Student: The target is the crAss001_48 related protein from Yersiniaceae: MMEPHVKRVVCEREELAKKCDALLIFLSGDVFLSLPKEKKDLLHEQYALMRDYLNILDRRLALESRN

The starting binder is a nanobody of 126 residues: EVQLVESGGGVVQPGGSLRLSCAASGFTFSDYVMYWYRQAAGIERELIASILIGGFPYYVKSVKGRFTISRDNSENTMYLQMNSLRAEDTGLYYCAKSSVSRGGRITTPSGPLDYWGQGTLVTVSS

Predicted complex (target, then binder):
Amino acid sequence: MMEPHVKRVVCEREELAKKCDALLIFLSGDVFLSLPKEKKDLLHEQYALMRDYLNILDRRLALESRN
Amino acid sequence: EVQLVESGGGVVQPGGSLRLSCAASGFTFSDYVMYWYRQAAGIERELIASILIGGFPYYVKSVKGRFTISRDNSENTMYLQMNSLRAEDTGLYYCAKSSVSRGGRITTPSGPLDYWGQGTLVTVSS
Repeated sequence: MMEPHVKRVVCEREELAKKCDALLIFLSGDVFLSLPKEKKDLLHEQYALMRDYLNILDRRLALESRN
Repeated sequence: EVQLVESGGGVVQPGGSLRLSCAASGFTFSDYVMYWYRQAAGIERELIASILIGGFPYYVKSVKGRFTISRDNSENTMYLQMNSLRAEDTGLYYCAKSSVSRGGRITTPSGPLDYWGQGTLVTVSS
């Protein structure tokens, strides 16, 4: 049986992964490519931060599975 | 058909450097986000770096500052320059192709990551 806090981390991880995928699709599209450089830079930074958070959630889940 | 061929792996001492290559064919390389993953024995593959269509890189914290991802669209090749290698960097390194193409389209039949190479082995040992 999964502990309640672990279940919350799983749910958060899955929701974040969906947002990362959606942002990647946007970053690959024509609207993004036509944006001013400053907006492109901020969206790239946002993607990197979201990927970092996802990586942390994955690492937290890996620690739970060791025991 | 899509093919990804990794090369450049080897045995190196801690603190050393290696440069990995991923030769791509069978698709319009410049239209796709590309990834490097690694897999140590007994654990799941982990993403370590991404390079977006415009060339913007992402690195996980454990390699940021030590590894540099790059692409040469004219040669259909992605690279990973690995400096300051550590024992924990030991593993099988894979390149992978995203299913998301330029224009924001999903272009593969199924799955979020659809093609992987066979991998190139990196061993960091004293």

How does it sit on the target?

Tutor: All structures and binding effects here are computed, not measured. Numbering runs sequentially along each chain and follows no antibody scheme. The binder covers a mostly helical surface. In CDR1, V33 rests on target L24. In CDR2, L52 meets target L24 and L27, I53 meets target S28, and F56 lies against target H44. Binder Y58 spans target A48, R51 and D52, and hydrogen-bonds to D52. In CDR3, V100 touches target L24, I106 touches target I25, and G103 and G104 both form backbone hydrogen bonds with the backbone of target S28. Each step is compared with the best design so far, called the reference.

Student: Choose one label for G103L: beneficial, detrimental, or neutral.

Tutor: Detrimental, by a large predicted margin. Binder G103 bonds to the backbone of target S28, whereas the leucine variant has no reliable placement on the target. Glycine allows close approach and unusual backbone angles, and a side chain may interfere with either. The starting design remains the reference.

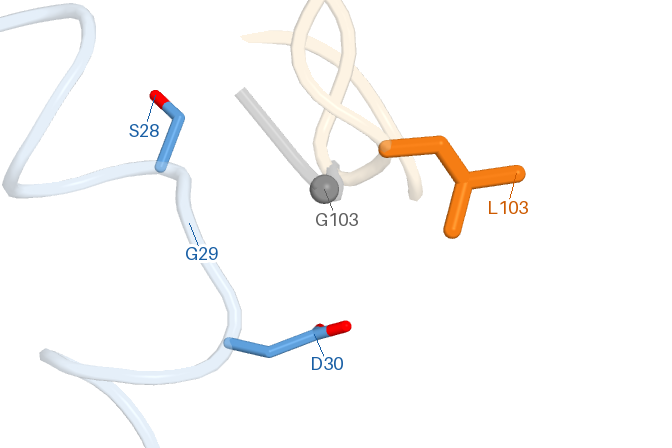
G103L is laid onto the earlier pose near target S28, G29 and D30, with the old side chain gray, the new one orange and target residues blue. Throughout, dashed lines are the polar contacts of just the one model drawn; some don't hold up in repeat predictions, and the text doesn't count them.

Student: Rate F56T as positive, negative, or null for affinity.

Tutor: Strongly negative, the prediction says, so the edit is dropped. The binder's F56 ring lies against target H44, and with threonine the binding arrangement becomes uncertain. A short polar side chain probably cannot replace the broad surface that phenylalanine offers the histidine.

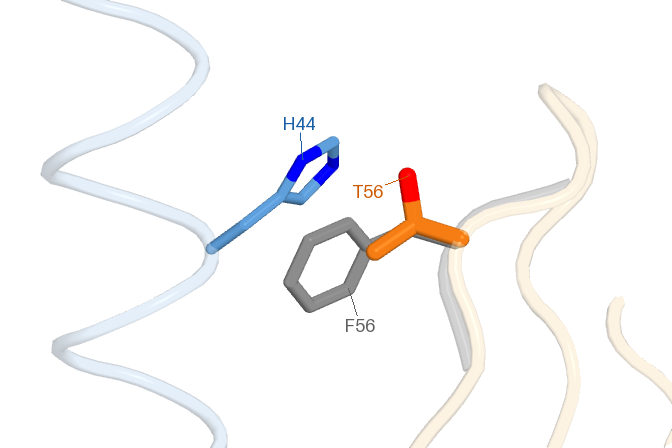
F56T is laid onto the earlier pose beside target H44.

Student: Could V33I boost binding to the target?

Tutor: No, it is predicted to reduce binding, and valine stays. Binder V33 rests on target L24, but the isoleucine variant cannot be placed with confidence. Both residues are hydrophobic and branched, so the likely difficulty is finding room for the extra carbon.

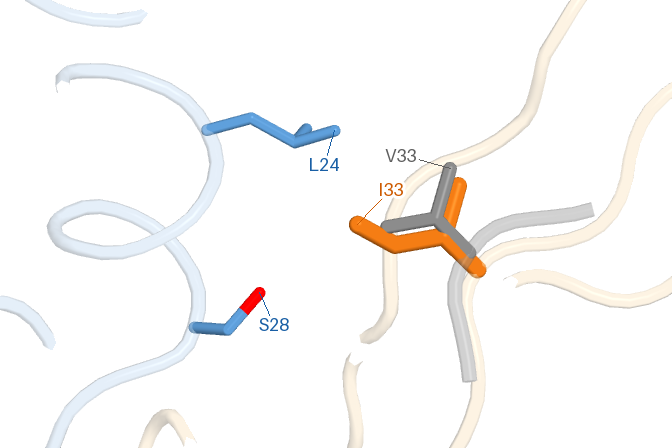
V33I is shown with target L24 and S28.

Student: Should I prioritize L52I when choosing which binders to make?

Tutor: No, deprioritize it; predicted binding falls sharply. Binder L52 nestles against target L24 and L27, and no dependable pose emerges after the edit. Isoleucine has the same size but branches next to the backbone, which suggests that shape matters on this hydrophobic patch.

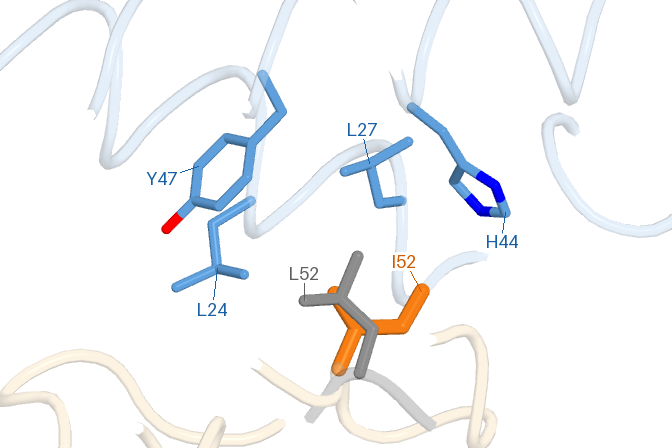
L52I is shown with target L24, L27, H44 and Y47.

Student: Say we engineer G103V into the binder. Gain, loss, or no real change?

Tutor: A large predicted loss, so glycine stays. The reference has its backbone bond to target S28, while the variant's position is unresolved. Valine is smaller than leucine, yet it may still crowd the target or distort this part of CDR3.

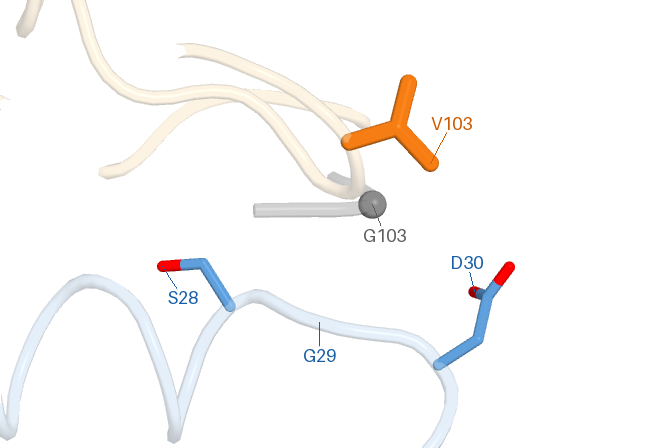
G103V is shown with target S28, G29 and D30.

Student: Does binding get worse or better with L52W?

Tutor: Much worse, according to the prediction, and the reference stands. Leucine's fit against target L24 and L27 gives way to a complex too uncertain to interpret. Tryptophan's fused rings may simply be too bulky for the space.

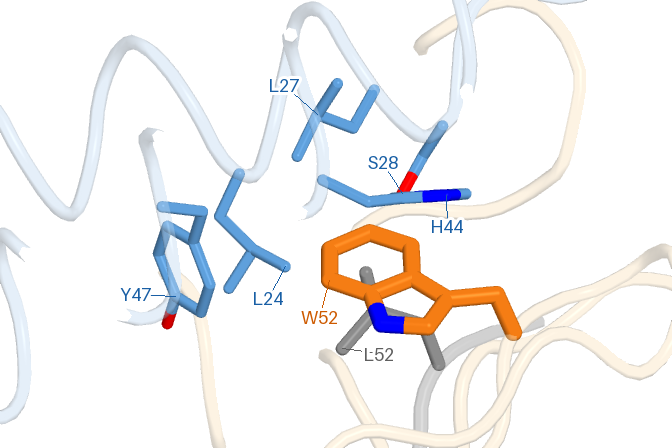
L52W is shown with target L24, L27, S28, H44 and Y47.

Student: Which label fits F56Q: beneficial, detrimental, or neutral?

Tutor: Detrimental, with a steep fall in expected binding, so phenylalanine stays. Its contact with target H44 has no trustworthy counterpart in the variant. Glutamine reaches farther than threonine and also fares badly, suggesting that a flat hydrophobic face matters more than length alone.

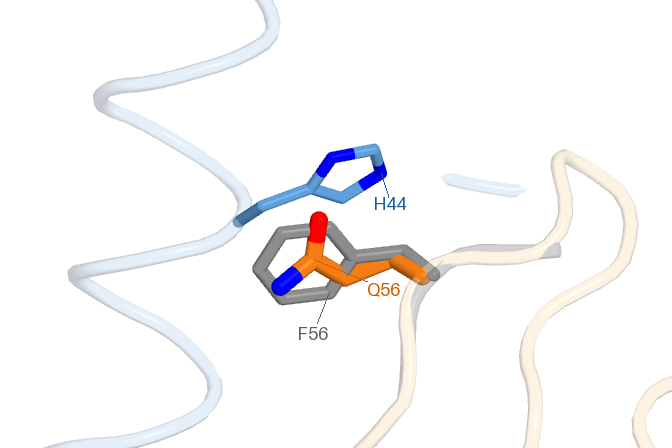
F56Q is laid onto the earlier pose beside target H44.

Student: Is S101T positive, negative, or null for affinity?

Tutor: Null, as far as the prediction can tell. Serine and threonine at this CDR3 position both only graze target S28. The edit keeps the hydroxyl and adds a methyl group that apparently finds little to do. It is not carried forward.

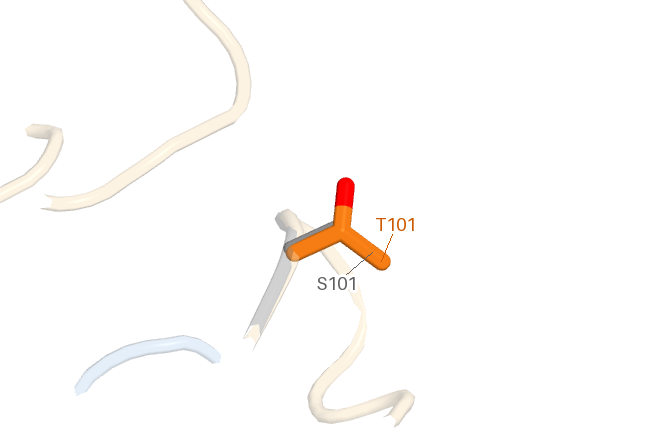
S101T is shown with no target residue close enough to be drawn.

Student: Could Y58P strengthen binding?

Tutor: No, modelled binding weakens, and tyrosine stays. Binder Y58 lies along target A48, R51 and D52 and hydrogen-bonds to D52, while the proline variant has no convincing pose. Proline lacks both the aromatic ring and the hydroxyl, and it constrains the backbone; any of these could contribute.

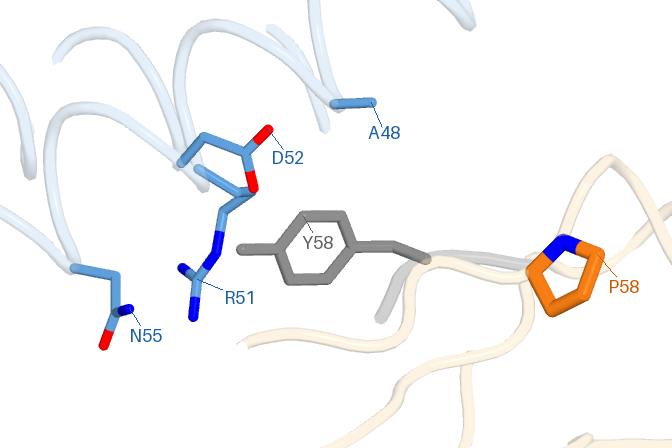
Y58P is laid onto the earlier pose near target A48, R51, D52 and N55.

Student: Does V100I deserve priority among binders to make?

Tutor: No particular reason; predicted binding is about unchanged. Binder V100 touches target L24, and isoleucine reaches target I25 as well. A wider hydrophobic contact does not automatically make a better design, and the reference keeps valine.

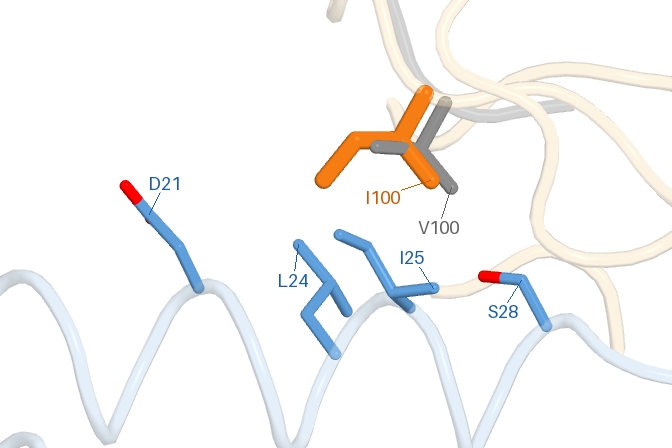
V100I is shown with target D21, L24, I25 and S28.

Student: Suppose we put L52F into the binder. Gain, loss, or no real change?

Tutor: No real change is predicted, so leucine stays. Phenylalanine keeps the contacts with target L24 and L27 and adds target H44 and Y47, while binder R102 newly meets target L33. Like leucine, it is unbranched at its first side-chain carbon, and it is smaller than tryptophan. That may be why it fits where isoleucine and tryptophan seem not to.

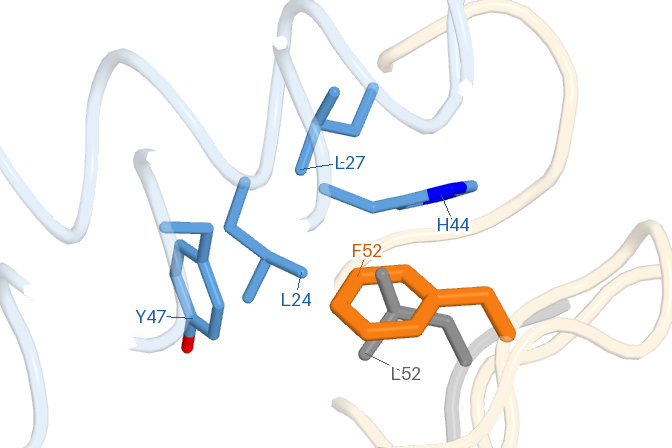
L52F is shown with target L24, L27, H44 and Y47.

Student: Can you tell me whether binding gets worse or better with F29I?

Tutor: Far better in the prediction, and this variant becomes the reference. Neither phenylalanine nor isoleucine at this CDR1 position keeps a steady contact with the target, so contacts do not explain the gain. This residue often tucks into the body of a nanobody, and changing it might adjust the loop, but that is conjecture.

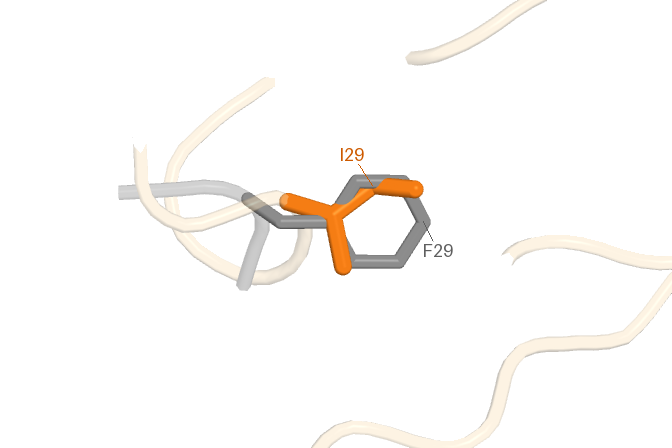
F29I is shown with no target residue near enough to be drawn.

Student: Choose a label for G103T: beneficial, detrimental, or neutral.

Tutor: Detrimental, with a large computed loss against the F29I reference, which stands. Glycine bonds to the backbone of target S28, and threonine leaves the docking uncertain. A polar side chain thus joins the two hydrophobic ones, suggesting that this position needs glycine's small size or backbone freedom.

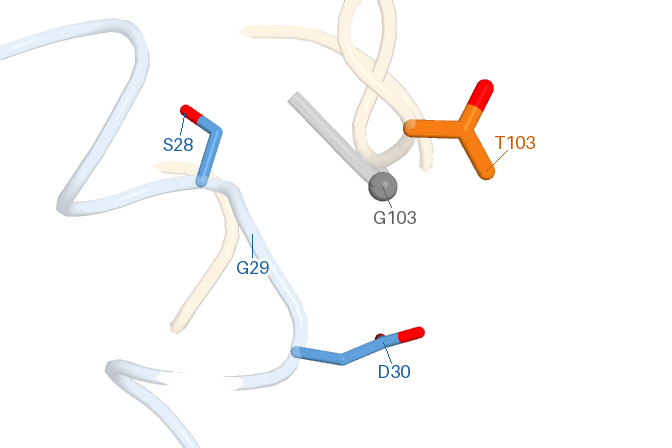
G103T is laid onto the earlier pose near target S28, G29 and D30.

Student: How does L113V rate for affinity: positive, negative, or null?

Tutor: Positive in the prediction, so it joins F29I in the reference. This CDR3 residue has no lasting contact with the target as leucine or valine, leaving the gain unexplained by contacts. A shorter, branched side chain could influence how the loop settles against the binder itself.

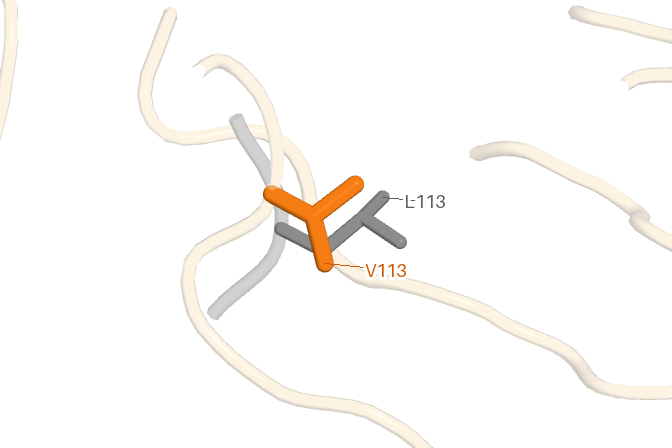
L113V is shown with no target residue close enough to appear.

Student: Could P57I boost binding?

Tutor: Yes, it is expected to, and the reference now takes it along with F29I and L113V. Neither residue consistently touches the target, so the cause is unclear. Position 57 lies between binder F56 and Y58, and removing proline's constraint may help those rings settle against the target.

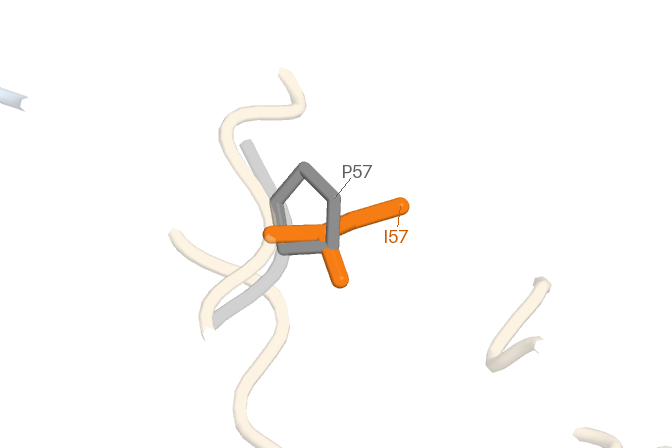
P57I is shown with no target residue within drawing range.

Student: Should I prioritize Y35L?

Tutor: No particular reason; computed binding stays about level, and the reference keeps tyrosine. Binder Y35, in CDR1, only brushes target L24, and leucine makes no steady contact. That marginal touch appears to contribute little.

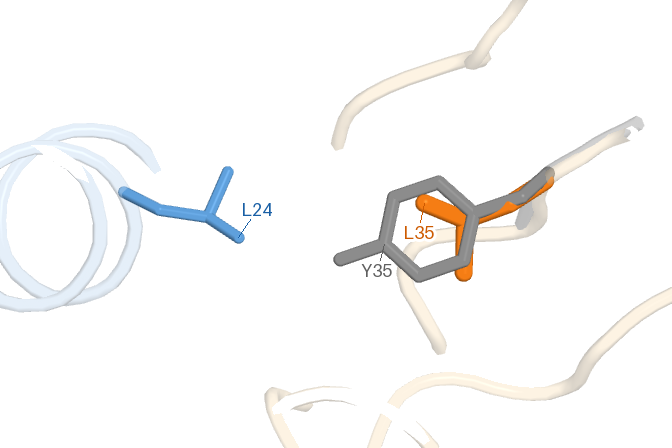
Y35L is shown with target L24.

Student: Which design is best overall?

Tutor: The one carrying F29I/L113V/P57I: EVQLVESGGGVVQPGGSLRLSCAASGFTISDYVMYWYRQAAGIERELIASILIGGFIYYVKSVKGRFTISRDNSENTMYLQMNSLRAEDTGLYYCAKSSVSRGGRITTPSGPVDYWGQGTLVTVSS

It is predicted to bind far better than the start, and its interface is modelled with confidence. The starting contacts persist, while binder L52 also reaches target Y47 and binder V100 also reaches target I25. Those additions cannot be assigned to any single edit.

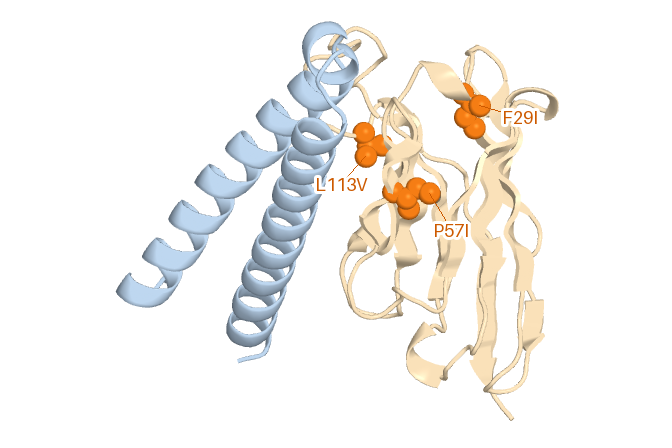
The whole final complex is shown with the target pale blue, the binder pale orange and the side chains that differ from the start as orange spheres.

Student: What does this target want from a binder?

Tutor: The predictions favor well-fitted hydrophobic side chains over target L24, I25 and L27, supplied by binder V33, L52, V100 and I106. They prefer valine to isoleucine at 33, and accept leucine or phenylalanine at 52 and valine or isoleucine at 100. They also favor aromatic rings at binder F56, against target H44, and Y58, along target A48, R51 and D52. Target S28 is held by binder I53 and the backbones of G103 and G104, although I53, G104 and I106 are untested by edits.

The predictions argue against adding a side chain at binder position 103, isoleucine or tryptophan at 52, threonine or glutamine at 56, and proline at 58. They favor preserving the contacting residues and supporting them from within the loops, with isoleucine at 29 and 57 and valine at 113.